# Recognition of a DUF1433 protein by a nanobody

The target is a DUF1433 domain-containing protein from the Bacillus cereus group: MTIIIIFFIGWCKNENNKEEEIINKAKEETIQYFKKTEGIDVTITDHEFGPKDFQTISISGYVTNDKTKEFTASVQYANNYHIGSISTTKNLELKN

The starting nanobody, numbered sequentially along its chain, is: EVQLVESGGGLVQAGGSLRLSCVASGINIKNGLLAWYRQPPGNERDWVATIVEGSTYYADSVKGRFTVSRDNAKNTLYLQMNSLEPEDTATYYCWDFNFDIWGQGTLVTVSS

Structure prediction before any mutation:
Amino acid sequence: MTIIIIFFIGWCKNENNKEEEIINKAKEETIQYFKKTEGIDVTITDHEFGPKDFQTISISGYVTNDKTKEFTASVQYANNYHIGSISTTKNLELKN
Amino acid sequence: EVQLVESGGGLVQAGGSLRLSCVASGINIKNGLLAWYRQPPGNERDWVATIVEGSTYYADSVKGRFTVSRDNAKNTLYLQMNSLEPEDTATYYCWDFNFDIWGQGTLVTVSS
Repeated sequence: MTIIIIFFIGWCKNENNKEEEIINKAKEETIQYFKKTEGIDVTITDHEFGPKDFQTISISGYVTNDKTKEFTASVQYANNYHIGSISTTKNLELKN
Repeated sequence: EVQLVESGGGLVQAGGSLRLSCVASGINIKNGLLAWYRQPPGNERDWVATIVEGSTYYADSVKGRFTVSRDNAKNTLYLQMNSLEPEDTATYYCWDFNFDIWGQGTLVTVSS
């Protein structure tokens, strides 16, 4: 009882840390992408893991100081956090 | 208001062609992942085609017959369907992956 329960609790903790690490890296990569590619500062508002086979996480946010300009980016966390696609509100036009 | 609206469906004879349109309002689809799905009567919704990062991808059942494209100036996704078969009969849906938004669908009926 003791050893198995302790090991299981540690295993569950590692799972949460892994997901939190992916979330944080995806958020940072999204911020860096908008800054480097579009010259835009963004504020992140939400994240959502995609279907497990896709190994993607959706990162949502808005242009800092203009909450009407929203986006959702798909981040491929098993592919060096490549930004695979972005949808934006009509009033947010990306240069690329 | 954010929406996707499909059009261009109808009744067509086997071997015929149709072009479906999906007009996006309130969102910009230029850099998005856009897809067509279809739901045959009494069946599950099936993937048809995807366009993302300048590349197109197709289900095996439609490869060589269907072409997905987008016109950024019109904010519109297209599905060109050639050599239609009765088994292509379905309601066709447009999907924006990033915002997870679906259109209402447009019915395509292919008669033998």

Every structure and binding outcome described here comes from computational prediction, not from measurement.

## Contacts along the target's strands

The design carrying L33I and D96I shows a large loss in predicted affinity. In the starting binder, Leu33 of CDR1 only grazes target Ser85, while Asp96 of CDR3 hydrogen-bonds to target Ser87. The variant has no reliable binding pose. An isoleucine side chain cannot make that hydrogen bond, a plausible cause, although either replacement could be responsible. The starting design remains the parent sequence.

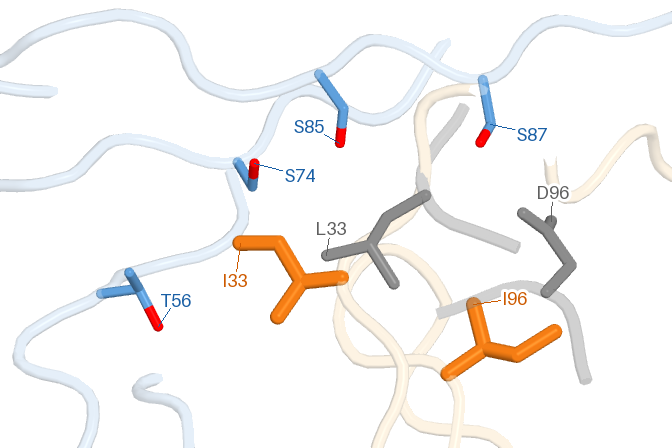
L33I and D96I with target Ser74, Ser85 and Ser87, showing old side chains in gray, new ones in orange and target residues in blue. Throughout, dashed lines are the polar contacts of just the one model drawn; the text counts only contacts that most of the models share.

For N98Q, the computed verdict is a large loss. Binder Asn98, in CDR3, rests against target Thr72, Ser85, Ile86 and Ser87, hydrogen-bonding to both serines and to the backbone of Thr72 and Ser85. With glutamine, the binder cannot be placed with confidence. The amide is retained, so the extra methylene probably spoils a close fit.

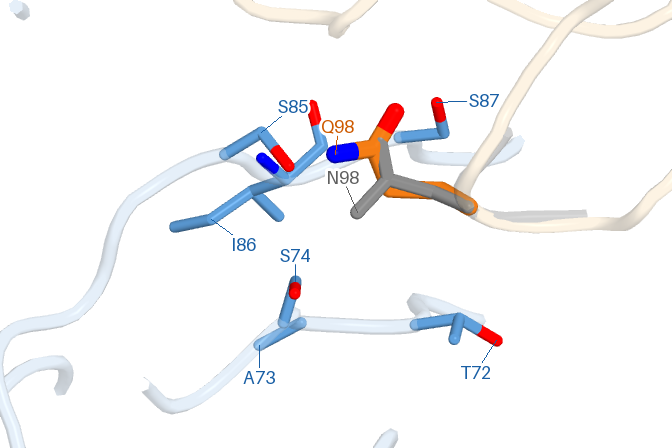
N98Q laid onto the parent's pose, with target Thr72, Ser85, Ile86 and Ser87.

With E53V, predicted affinity worsens sharply. Binder Glu53, in CDR2, hydrogen-bonds to target His82 and lies against Gly84. Valine is shorter and has no side-chain acceptor, which may explain why no dependable complex emerges.

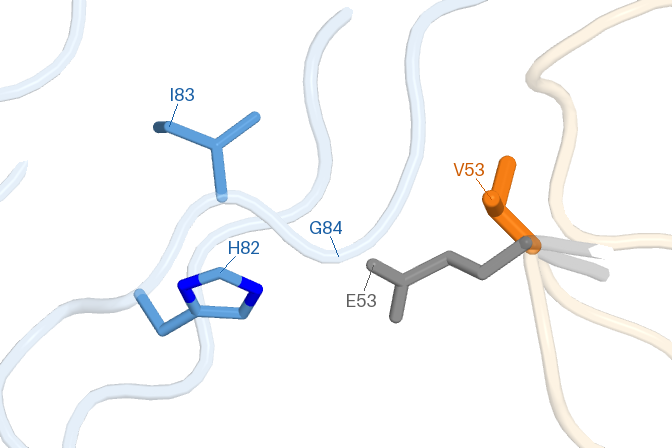
E53V beside target His82, Ile83 and Gly84.

On this prediction, N98S would leave binding about the same. The binder adopts a different pose, in which Ser98 keeps asparagine's packing and backbone-directed hydrogen bond at target Ser85, and bonds through its own backbone to target Ser74. The rearrangement may offset the lost contacts with target Thr72, Ile86 and Ser87. The parent sequence is still unchanged.

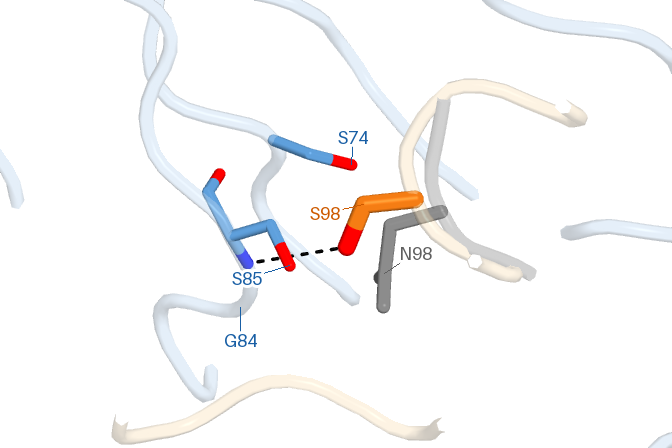
N98S with the old binder laid onto the new pose, near target Ser74, Gly84 and Ser85.

The design combining F97S and F99Y suffers a large loss in modelled affinity. In the parent's CDR3, Phe97 leans on target Ser74, and Phe99 nestles against target Phe71, Thr72, Ser87 and Thr88. The variant yields no convincing pose. Removing one ring, adding a hydroxyl to the other, or both may disturb the fit, and the pair is dropped.

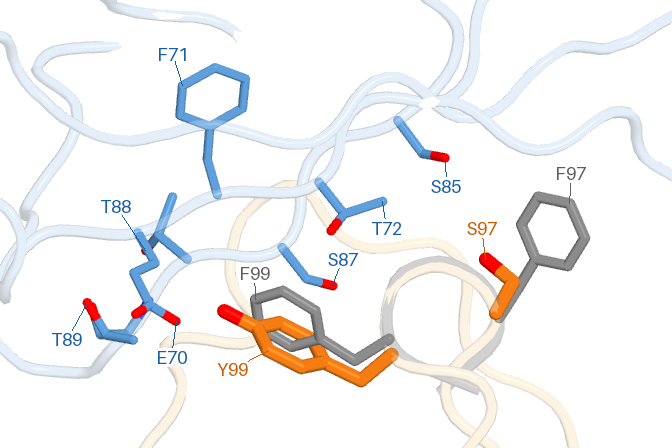
F97S and F99Y laid onto the parent's pose, with target Phe71, Thr72, Ser87 and Thr88.

## Around target Ser74, Ser85 and Ser87

For L33E, the predicted verdict is a gain. Binder residue 33 makes only glancing contact with target Ser85 before and after, so its contacts do not explain the result. The design with Glu33 becomes the parent sequence.

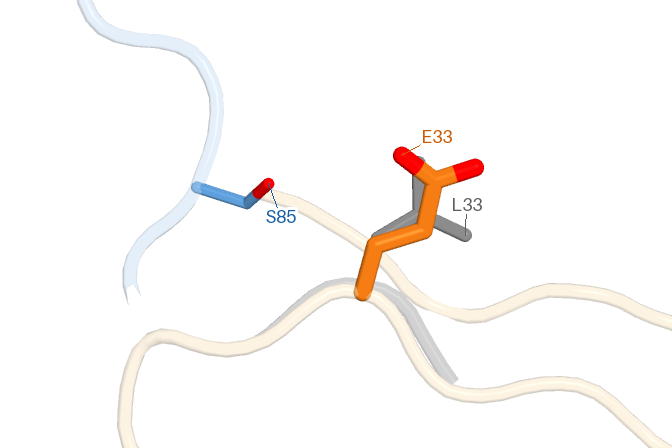
L33E beside target Ser85.

With F97Y and N98D together, computed affinity improves. Binder Phe97 only brushes target Ser74 in this parent, whereas Tyr97 packs against target Phe54 and Ser74 and hydrogen-bonds to Thr56. Binder Asp98 keeps asparagine's packing partners and bonds to target Ser74, Ser85 and Ser87, with its backbone partner now Ser87. A carboxylate plausibly suits this cluster of hydroxyl donors, but neither replacement is tested alone. Both are carried forward, although binder Asn28 loses hydrogen bonds to target Thr88, Thr89 and Lys90.

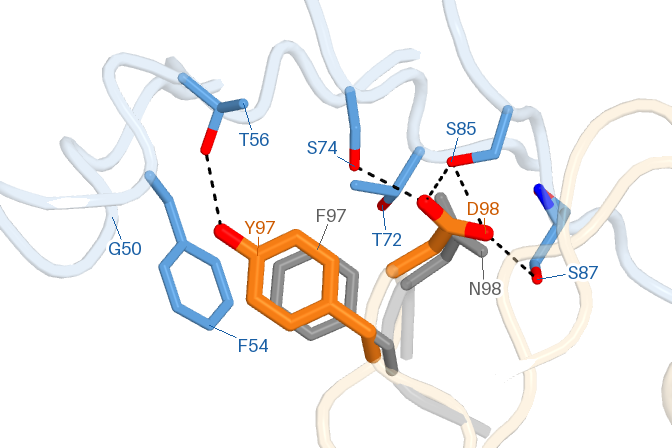
F97Y and N98D with target Phe54, Thr56, Ser74, Ser85 and Ser87.

As modelled, D98E would make binding much weaker. Binder Glu98 touches the same surface but loses the hydrogen bonds to target Ser74 and the Ser87 backbone. Packing also lapses between binder Glu53 and target His82, and between binder Tyr97 and target Ser74. As with glutamine, the side chain appears too long, and Asp98 stays.

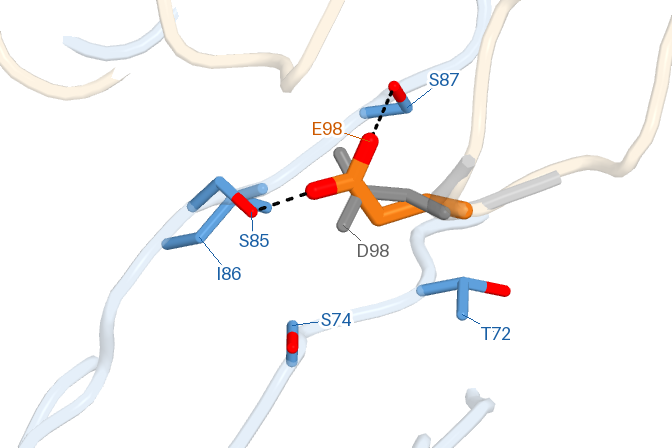
D98E among target Thr72, Ser74, Ser85, Ile86 and Ser87.

The E33Y design shows essentially no change in predicted affinity. Binder Tyr33 skims target Phe54 as well as Ser85, while binder Asp98 loses its bond to the backbone of target Ser87. The ring apparently finds little to grip, and the parent sequence keeps Glu33.

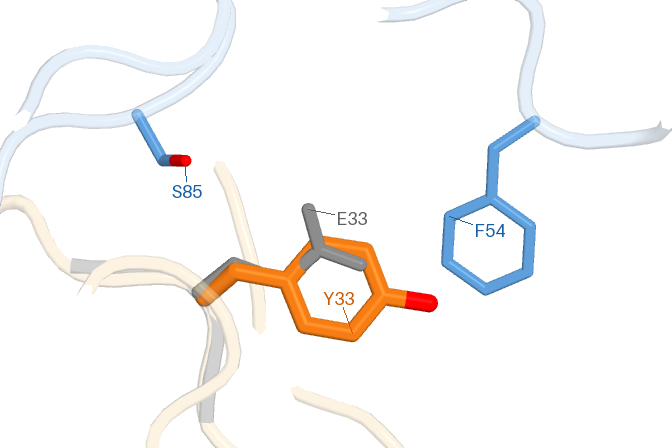
E33Y near target Phe54 and Ser85.

For D98P with D100N, the computed verdict is a loss. Binder Pro98 sits against target Thr72, Ser85 and Ser87, giving up aspartate's hydrogen bonds and its contact with Ile86. Binder residue 100 has no persistent target contact in either form. The missing bonds may matter, but an indirect effect of D100N is also possible. The pair is not kept.

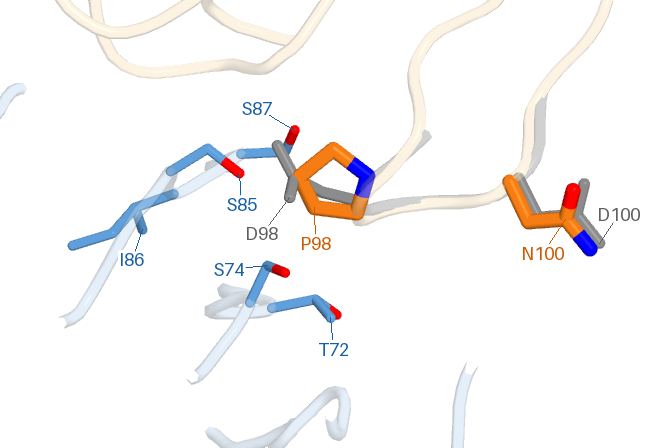
D98P and D100N with target Thr72, Ser74, Ser85, Ile86 and Ser87.

With L34N and D98P, predicted affinity improves, and this design becomes the parent sequence. Binder Pro98 again lacks aspartate's hydrogen bonds, but now covers target Thr72, Ala73, Ser74, Ser85, Ile86 and Ser87. Binder Asn28 regains its bonds to target Thr88, Thr89 and Lys90, while binder Tyr97 releases target Phe54 and Thr56.

Binder residue 34, in CDR1, makes no lasting target contact before or after. Because the two proline designs fare differently, the accompanying replacement seems to matter, perhaps by changing how the loops settle. Proline alone cannot be credited.

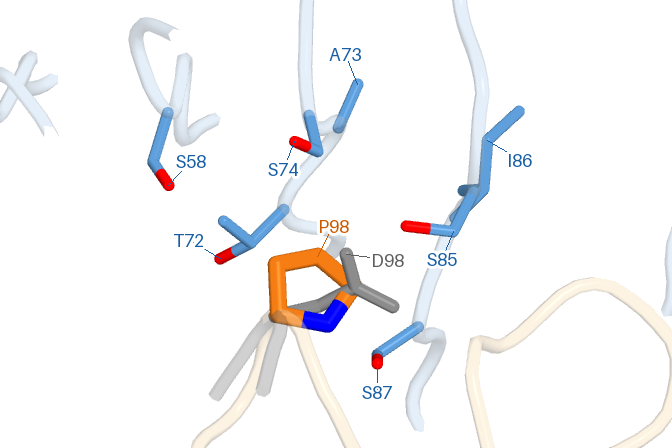
D98P with target Thr72, Ala73, Ser74, Ser85, Ile86 and Ser87.

## The patch at target Phe71 and Thr88

The design carrying Y97V and F99W shows a large loss in computed affinity. Binder Tyr97 bonds through its backbone to target Ser87, whereas Val97 has no stable contact. Binder Trp99 extends phenylalanine's footprint to target Glu70 and Thr89, but also loses a backbone bond to Ser87.

Elsewhere, binder Ile27 gains contact with target Thr88, other CDR1 contacts disappear, and binder Asp100 approaches the like-charged target Glu48. The broader packing apparently fails to repay these costs, and neither replacement is kept.

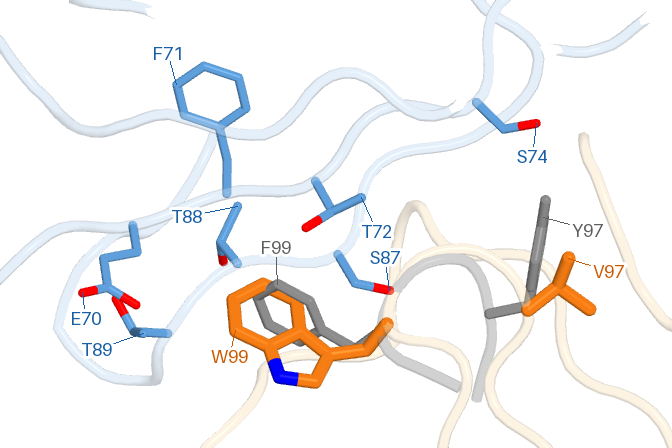
Y97V and F99W with target Glu70, Phe71, Thr72, Ser87, Thr88 and Thr89.

For F99M, the predicted verdict is a large loss. Methionine meets the same target residues as phenylalanine, yet the backbone bonds from binder positions 97 and 99 to target Ser87 vanish, as do CDR1 interactions with target Lys90 and Lys95. New packing at target Phe54 and a salt bridge from binder Lys30 to target Glu93 do not compensate. The rigid phenyl ring, which is retained, may help align the CDR3 backbone.

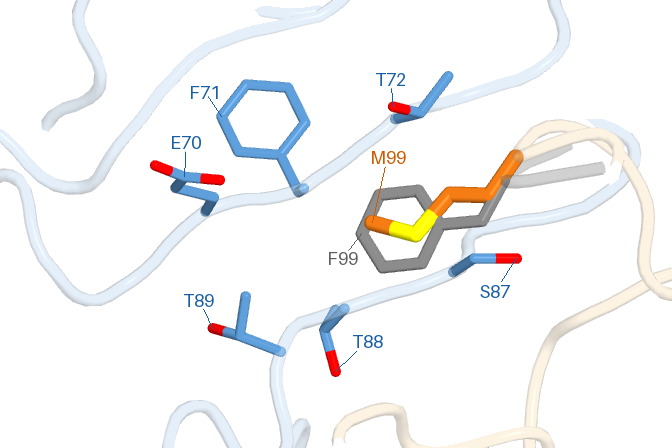
F99M against target Phe71, Thr72, Ser87 and Thr88.

With N28D and F99R, expected affinity worsens greatly, and the pose becomes uncertain. In the parent, binder Asn28 hydrogen-bonds to target Thr88 and the backbone of Thr89, Lys90 and Leu92. Aspartate lacks the amide's donor group, while arginine puts a flexible, charged chain in place of the Phe99 ring. Either could be damaging, and both are set aside.

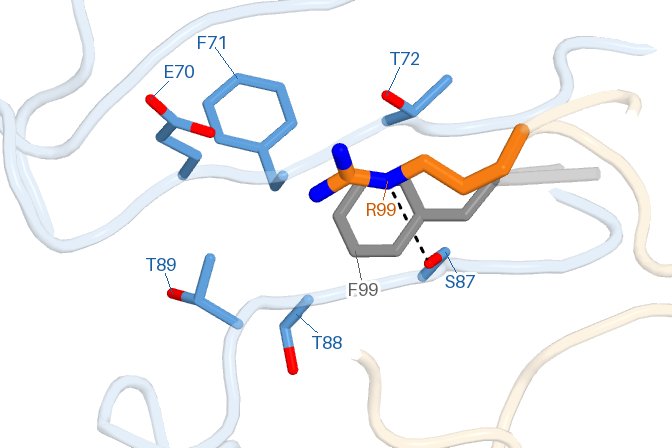
F99R with target Glu70, Phe71, Thr72, Ser87 and Thr88.

By prediction, E33Q with F99H would make binding much weaker. No trustworthy pose remains. Binder Glu33 scarcely reaches target Ser85, whereas Phe99 is closely engaged, so the smaller, more polar histidine is the likelier cause, though this design does not isolate it. The parent sequence stands.

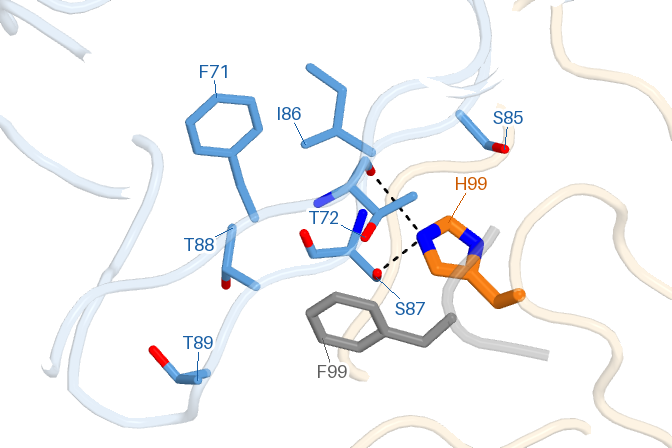
F99H with target Phe71, Thr72, Ser87 and Thr88.

## The strand from target His82 to Ile86

The design combining G32R and E53D shows a large loss in predicted affinity. In the parent, binder Gly32 pairs backbone to backbone with target Ile86, while binder Glu53 bonds to target His82 and lies against it and Gly84. The variant has no well-defined pose. Arginine may crowd the backbone pairing, and aspartate may fall short of the histidine. Neither is adopted.

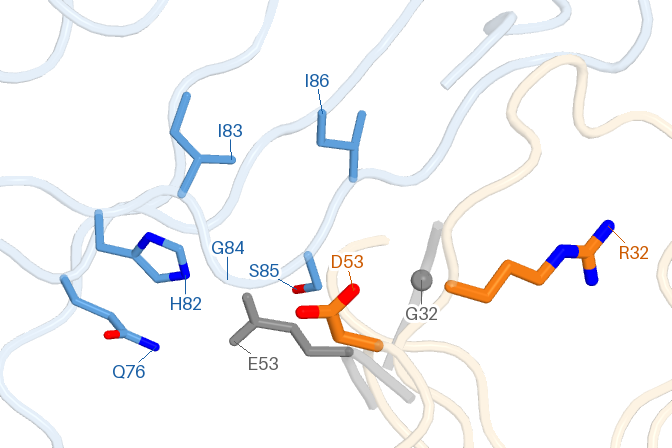
G32R and E53D laid onto the parent's pose, with target His82, Gly84 and Ile86.

## The interface as a whole

The best design carries L33E, L34N, F97Y and N98P, and is predicted to bind far better than the starting nanobody: EVQLVESGGGLVQAGGSLRLSCVASGINIKNGENAWYRQPPGNERDWVATIVEGSTYYADSVKGRFTVSRDNAKNTLYLQMNSLEPEDTATYYCWDYPFDIWGQGTLVTVSS

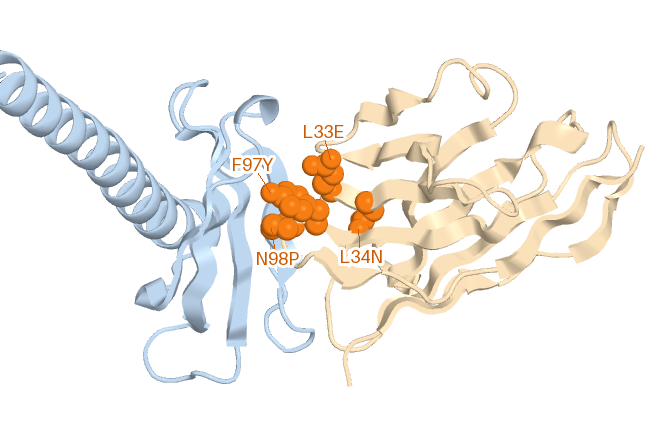
The final complex, with the target in pale blue, the binder in pale orange and side chains that differ from the start as orange spheres.

The predictions favor a binder whose CDR1 follows the target's backbone. Binder Gly26 pairs with target Lys90, Asn28 with Thr88, and Asn31 and Gly32 with Ile86, while binder Lys30 bonds to the backbone of target Leu94 and Lys95. Binder Glu53 and Asp96 supply acceptors for target His82 and Ser87 respectively, and every design replacing either fares much worse.

In CDR3, the predictions favor phenylalanine at binder position 99, beside target Phe71 and Thr88, and a compact residue at 98: aspartate in combination with Tyr97 or, better, proline when Asn34 is also present. At the binder's peripheral position 33, glutamate is preferred to leucine, and tyrosine serves about as well as glutamate.

The models argue against the longer glutamine or glutamate at 98, valine at 53, and exchanges of Phe99 that add contacts elsewhere while giving up the backbone hydrogen bonds to target Ser87.